# Fitting a nanobody to a bacterial rubrerythrin-domain protein

A glutamate projects from a helical face of the target, its negative charge set among leucines and phenylalanines. The target is a bacterial protein containing a rubrerythrin diiron-binding domain, and the binder is a nanobody. Every structure and binding verdict here comes from computation, not experiment.

Target sequence: MSEEGMVALLKDALQLEIEGWLFYRDATGTLPEGAVRDVFVYLTEQEEKHRQYINKELDHVQAGSMLDITGLGALKETTHDEVLVDAVRSAKDLSQHEASAIHTGMLLERNSWEFYHTAAQKATQPDEASLYRQLEEWEKLHLHLLEKAYDLLKERIWAENRFAPF

Starting nanobody: EVQLVESGGGLVQAGGSLRLSCAASGSLEGSFSMRWYRQAPGKQRELVASIINGVLTVYVDSVKGRFTISRDNAENTLYLQMNSLKPEDTAVYYCWDQREDGGIKSYWGQGTQVTVSS

Here is the predicted structure of the unmutated complex.
């Protein structure tokens, strides 16, 4: 892939991360305090880290430098989705608004995952391919977190409807 | 492949309104995300608004509360209603569409000029 092709993919990646960041941040402002809002705060922070990293790499490449993936390790998500999932499992007053927000987030993360999967296949340089594979894996983790949360919400909503009245 | 054609740009006084349209050559039902971008003279192209999965809208802070993105699936048209326009909104506005077509593919319109005079 040419330098022009790499710059184009990085620009597309940056816009994807900006869209995700805006969604999670804005959704946080409309969600009630609780476990689902905490998941969205976490995802807002992760999308911002991805955005900043990609912007830094784009600046490097446009200045004629090679990709510098030595900082990828600092972005690695080392925890912590189990704590967030446990908080969702324990939450009492979950709503259709929260379920809808999670479902939309799942669609965003699937789109991001598929974008990075394709970008990794197009990459011709090892460091470029490694960058996109790592971003693909992080978006998979975000999707998995949201899927767990969504499944828990669906189980509760469905169970409540099946047992009404007592 | 999808072709996108923007219209509705023009010259308007500050505080005024414009409605941009983006006609698509194919069904909007196939689109995951559509966006409006803008590019002011001497600046990089920037996101303005997105409509995701046909229903979820997000806006950059500088236009939030003033601009509204929407789409009409029957007319295969994306809209941007721009109210309370400011001189800093002066730019070429571009329509953008992303969909699955043998991989994730993006399509751009040619742009329409919006000029806001003080």
């Amino acid at each position: 892939m040419s330098e022009e092709g790499m710059v184009a993919l990085l620009k597309d990646a940056l816009q994807l991360e900006i869209e995700g960041w805006l969604f999670y941040r804005d959704a946080t402002g409309t969600l009630p305090e609780g476990a689902v809002r905490d998941v969205f705060v976490y995802l807002t922070e992760q999308e911002e880290k991805h955005r900043q990293y990609i912007n830094k790499e784009l600046d490097h490449v446009q200045a004629g430098s090679m990709l510098d993936i030595t900082g990828l390790g600092a972005l690695k998500e080392t925890t912590h989705d189990e704590v967030l999932v446990d908080a969702v499992r324990s939450a009492k007053d979950l709503s259709q608004h929260e379920a809808s927000a999670i479902h939309t987030g799942m669609l965003l993360e699937r789109n991001s995952w598929e974008f990075y999967h394709t970008a990794a296949q197009k990459a011709t340089q090892p460091d470029e391919a490694s960058l996109y594979r790592q971003l693909e894996e992080w978006e998979k983790l975000h999707l998995h977190l949201l899927e767990k949360a969504y499944d828990l919400l669906k189980e509760r909503i469905w169970a409540e409807n099946r047992f009404a009245p007592f | 492949e999808v072709q996108l054609v923007e219209s509705g740009g023009g010259l308007v006084q500050a505080g005024g309104s414009l409605r941009l349209s983006c006609a698509a050559s194919g069904s909007l039902e196939g689109s995951f995300s559509m966006r409006w971008y803008r590019q002011a003279p001497g600046k990089q192209r920037e996101l303005v608004a997105s409509i995701i999965n046909g229903v979820l809208t997000v806006y950059v802070d500088s236009v939030k509360g003033r601009f509204t993105i929407s789409r009409d699936n029957a007319e295969n048209t994306l809209y941007l209603q721009m109210n309370s326009l400011k001189p800093e909104d002066t730019a070429v506005y571009y329509c953008w569409d992303q969909r699955e077509d043998g991989g994730i593919k993006s399509y751009w319109g040619q742009g329409t000029q919006v000029t806001v005079s003080s």

Numbering is sequential along each chain, not by an antibody scheme. All substitutions are in the binder, and each trial is compared with the current lead, initially the starting nanobody.

## Trial 1

Q: Binder S50 (CDR2) hydrogen-bonds to target E19, V58 (CDR2) rests against target L22, and I104 (CDR3) meets target E114 and F115. What is the predicted binding consequence of S50R/V58I/I104P?

A: Decline. No reliable pose emerges, so the new contacts are unknown. Arginine could complement E19 but may be too large for the serine's place, though any of the substitutions could be responsible.

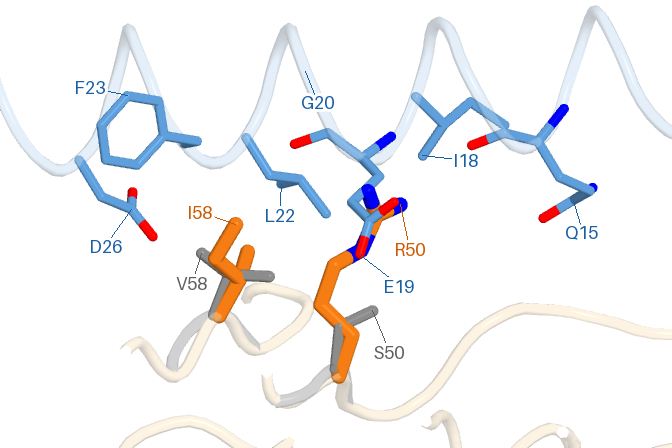
S50R and V58I overlaid on the earlier pose near target E19 and L22, with old side chains gray, new ones orange and target residues blue. Only one of the repeated predictions is pictured each time, with dashes for its possible hydrogen bonds; the text goes by what most predictions agree on, which may be fewer bonds.

## Trial 2

Q: Binder S33 (CDR1) only grazes target E19. Could S33Y cost the binder some of its predicted grip?

A: Yes, the modelled grip loosens, and the placement is uncertain. A rigid aromatic ring may fit poorly beside the glutamate.

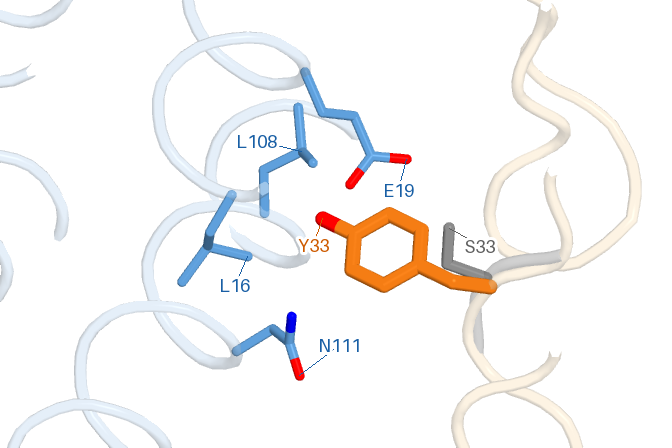
S33Y overlaid on the earlier pose near target L16, E19 and N111.

## Trial 3

Q: Binder V58 lies against target L22. Is V58H likely to strengthen predicted binding?

A: No, it probably weakens it. The model finds no dependable arrangement. Histidine, larger and more polar than valine, is plausibly a poorer neighbor for leucine.

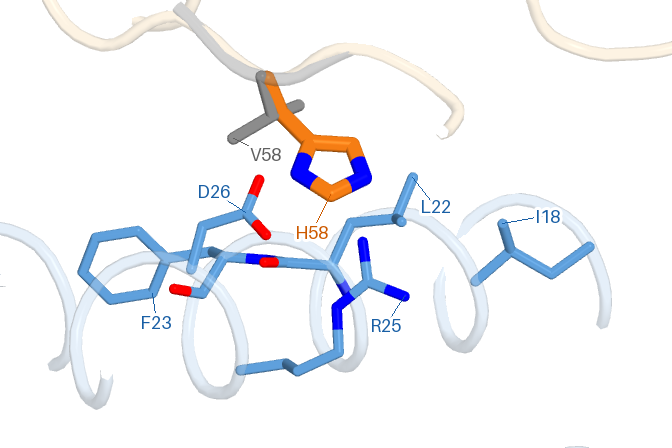
V58H overlaid on the earlier pose near target L22 and F23.

## Trial 4

Q: Binder R35 (CDR1) forms a salt bridge with target E19, Q98 (CDR3) brushes target N111, and I104 meets target E114 and F115. What verdict describes the predicted effect of R35Y/Q98N/I104S?

A: Decline. The pose is unresolved. Losing the charge opposite E19 is a reasonable suspect, but so is trading nonpolar isoleucine for serine.

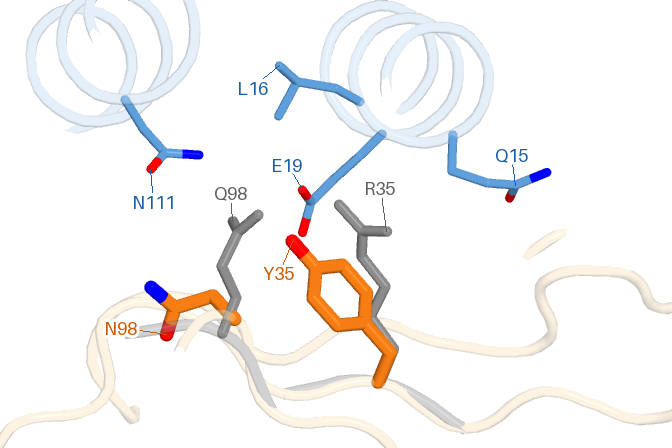
R35Y and Q98N overlaid on the earlier pose near target E19 and N111.

## Trial 5

Q: Binder S33 grazes target E19, while I52 (CDR2) sits against target E19 and L108. Could S33R/I52L loosen the predicted grip?

A: No, the modelled grip tightens greatly, and this becomes the current lead. R33 makes a salt bridge with target E19, hydrogen-bonds to N111 and lies along L16. L52 contacts target N111, which also gains a hydrogen bond from the backbone of binder F32, while binder Y37 leaves target Q15.

Arginine's reach and charge seem well suited to linking E19 with N111, although its contribution cannot be separated from that of L52.

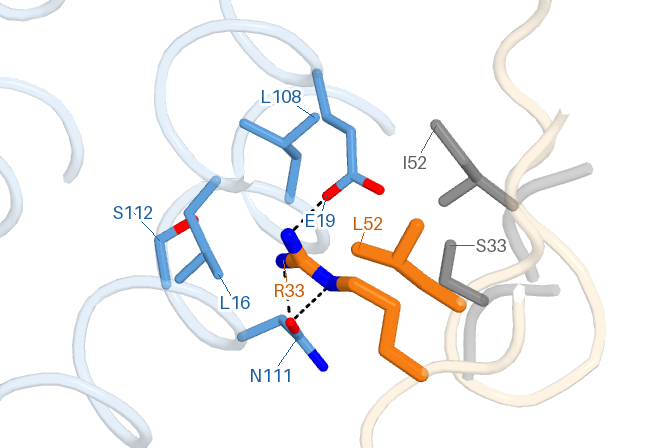
S33R and I52L beside target L16, E19 and N111.

## Trial 6

Q: Binder L56 (CDR2) touches target T104 and L108. Is L56I likely to strengthen predicted binding?

A: Yes, likely, and the variant becomes the current lead. I56 keeps those neighbors and adds target F23 and L107, though binder R33 packs less closely against E19. Branching nearer the backbone apparently fits this largely hydrophobic patch better.

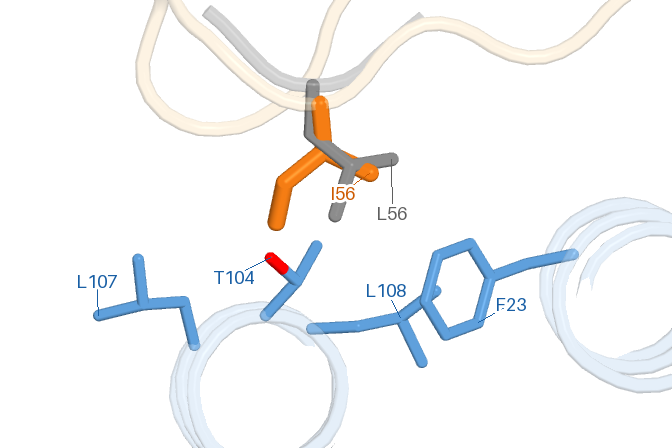
L56I beside target F23, T104, L107 and L108.

## Trial 7

Q: Binder R33 links target E19 and N111, I56 covers the patch around target L107, and I104 now contacts target F115, T118 and A119. What is predicted for binding with R33I/I56L/I104Y?

A: Decline. The computed loss is large, with no trustworthy pose. Isoleucine cannot supply R33's salt bridge or hydrogen bond, and I56L undoes the previous gain. The tyrosine's share is unknown.

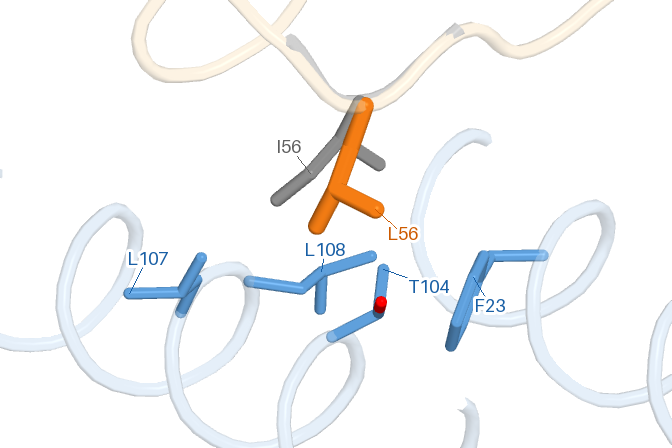
I56L overlaid on the earlier pose near target F23, T104, L107 and L108.

## Trial 8

Q: In CDR3, binder E100 pairs with target K122, while D101 has no stable partner. Could E100R/D101E cost some predicted grip?

A: Yes, the modelled grip loosens sharply. R100 forms a salt bridge with target E114 instead, and E101 stays unengaged. Binder F32 loses its backbone bond to target N111, and I56 slips off target L108. These distant losses suggest a shifted fit, but the contacts do not reveal which substitution causes it.

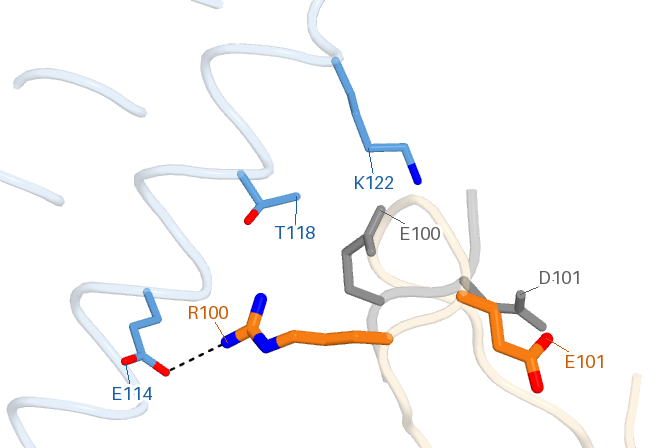
E100R and D101E near target E114, T118 and K122.

## Trial 9

Q: Binder N53 (CDR2) hydrogen-bonds to target N111 and the backbone of L107, Q98 leans on target F115, and E100 pairs with target K122. Is N53A/Q98K/E100R likely to strengthen predicted binding?

A: No, it is probably neutral, and the current lead stays. A53 just brushes target N111, and R100 has no lasting partner. K98, however, forms a salt bridge with target D12, and binder R33 adds a hydrogen bond to target S112. Gains and losses may roughly cancel.

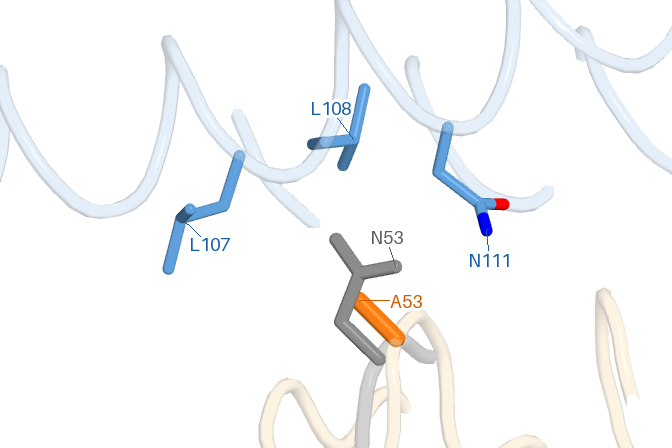
N53A near target L107, L108 and N111.

## Trial 10

Q: Binder R33, L52 and N53 all contact target N111, and R33 also pairs with target E19. Which verdict captures the predicted effect of R33K/L52Q/N53F?

A: Decline. Predicted binding falls steeply, and the placement is unreliable. Lysine keeps the charge but lacks arginine's broad hydrogen-bonding head, while phenylalanine may crowd N111. Neither effect is isolated from L52Q.

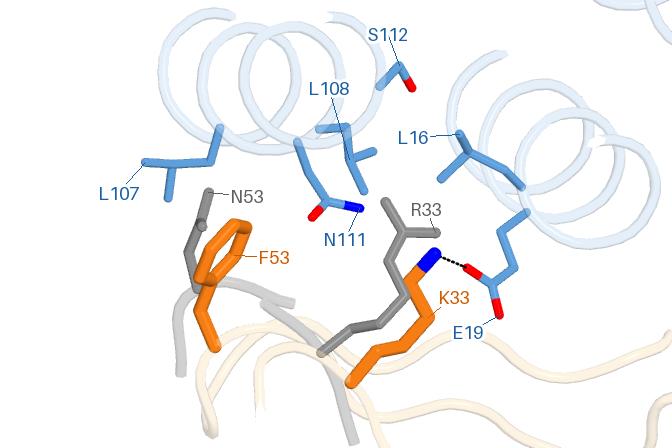
R33K and N53F near target E19, L107 and N111.

## Trial 11

Q: Binder F32 (CDR1) touches target E114 and bonds through its backbone to N111. S50 hydrogen-bonds to target E19, and Y59 (CDR2) skims target L22 and D26. Could F32Y/S50L/Y59F loosen the predicted grip?

A: Yes, the modelled grip is far looser, with no settled pose. The aromatic exchanges look mild, so suspicion falls on S50L, which replaces a hydroxyl beside E19 with nonpolar bulk.

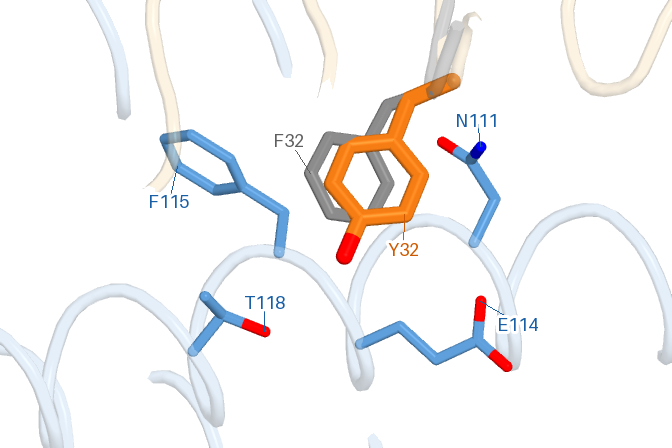
F32Y overlaid on the earlier pose near target N111, E114 and F115.

## Trial 12

Q: Binder R35 contacts target Q15 and pairs with E19, V58 touches target E19 and L22, and G103 (CDR3) grazes target K122. Is R35Y/V58N/G103E likely to strengthen predicted binding?

A: No, it probably weakens it greatly. No credible pose shows whether E103 reaches K122. As in trial 4, R35Y removes a charge partner of E19, and as in trial 3, position 58 turns polar. Both may contribute.

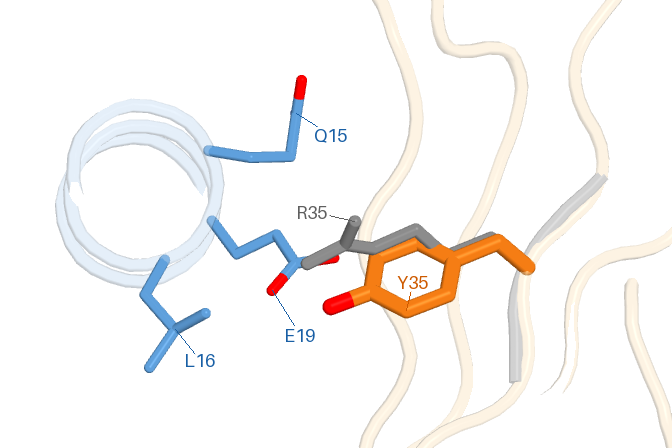
R35Y overlaid on the earlier pose near target Q15, L16 and E19.

## Trial 13

Q: Binder F32 contacts target N111 and E114, S50 bonds to target E19, and Y59 skims target L22 and D26. How does F32H/S50G/Y59G affect predicted binding?

A: Decline. The computed drop is large, and the pose is uncertain. Glycine removes the hydroxyl facing E19, and the added glycines may make CDR2 floppier. F32H could matter too.

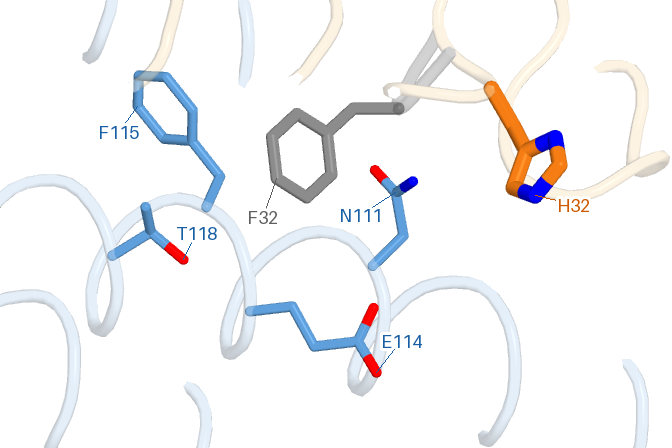
F32H overlaid on the earlier pose near target N111, E114 and F115.

## Trial 14

Q: Binder N53 bonds to target L107 and N111, E100 pairs with target K122, and I104 contacts target F115, T118 and A119. Could N53A/E100R/I104L cost some predicted grip?

A: No, the modelled grip tightens, and this becomes the current lead. A53 nestles against target N111, R100 pairs with E114, and L104 covers F115 and T118. Binder R33 also gains a hydrogen bond to target S112.

Trial 9 shares N53A/E100R without improving, so L104 may suit this surface better, although that variant also carries Q98K. The R100–E114 bridge appears in trial 8 as well, so it alone does not ensure a gain.

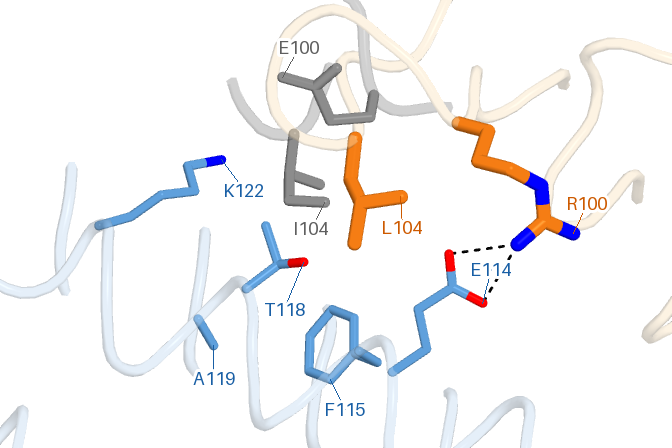
I104L and E100R beside target E114, F115, T118 and K122.

## Trial 15

Q: In CDR1, binder L28 makes no lasting contact, while F32 now spreads over target N111, E114 and F115. Is L28T/F32V likely to strengthen predicted binding?

A: No, it probably weakens it. T28 remains unengaged, V32 only grazes target N111, and binder R33 loses target L16 and S112. Valine seems too small to replace the ring, though L28T could affect the loop indirectly.

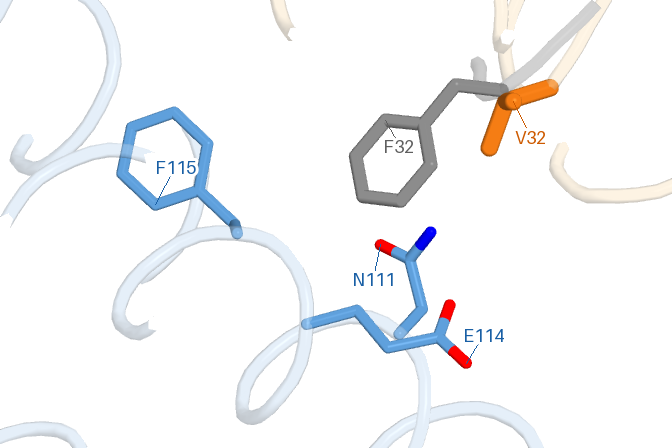
F32V near target N111, E114 and F115.

## What the predictions favor

The best design comes from trial 14 and carries S33R/I52L/N53A/L56I/E100R/I104L. Its interface is modelled with confidence, and its predicted binding far exceeds that of the start.

Final nanobody: EVQLVESGGGLVQAGGSLRLSCAASGSLEGSFRMRWYRQAPGKQRELVASILAGVITVYVDSVKGRFTISRDNAENTLYLQMNSLKPEDTAVYYCWDQRRDGGLKSYWGQGTQVTVSS

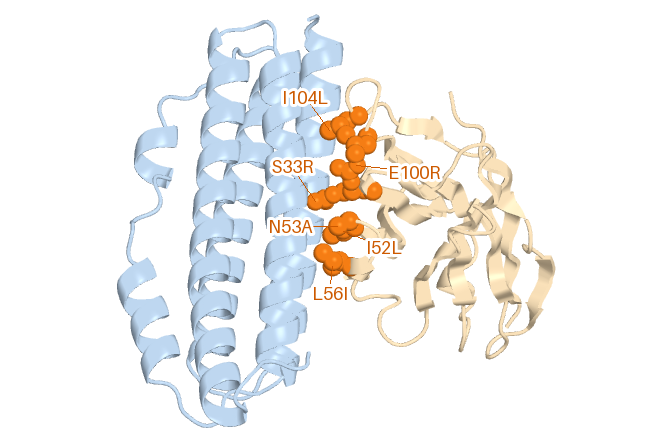
The final complex, with the target pale blue, the binder pale orange and side chains that differ from the start as orange spheres.

The predictions favor surrounding target E19 with binder arginines at 33 and 35 and a small hydroxyl at 50. R33 also reaches target N111 and S112, and R35 reaches D12.

Around this polar center, they favor well-fitted nonpolar side chains: isoleucine at binder position 56 for target F23, L107 and L108, valine at 58 near F23, and phenylalanine at 32 and leucine at 104 for F115. At the edges, binder D61, K64 and R100 pair with target R25, D26 and E114, respectively.

They argue against tyrosine at 33, polar residues at 58, shrinking F32, and replacing R33, R35 or S50. Most of these warnings rest on combined substitutions, so only S33Y and V58H can be blamed individually.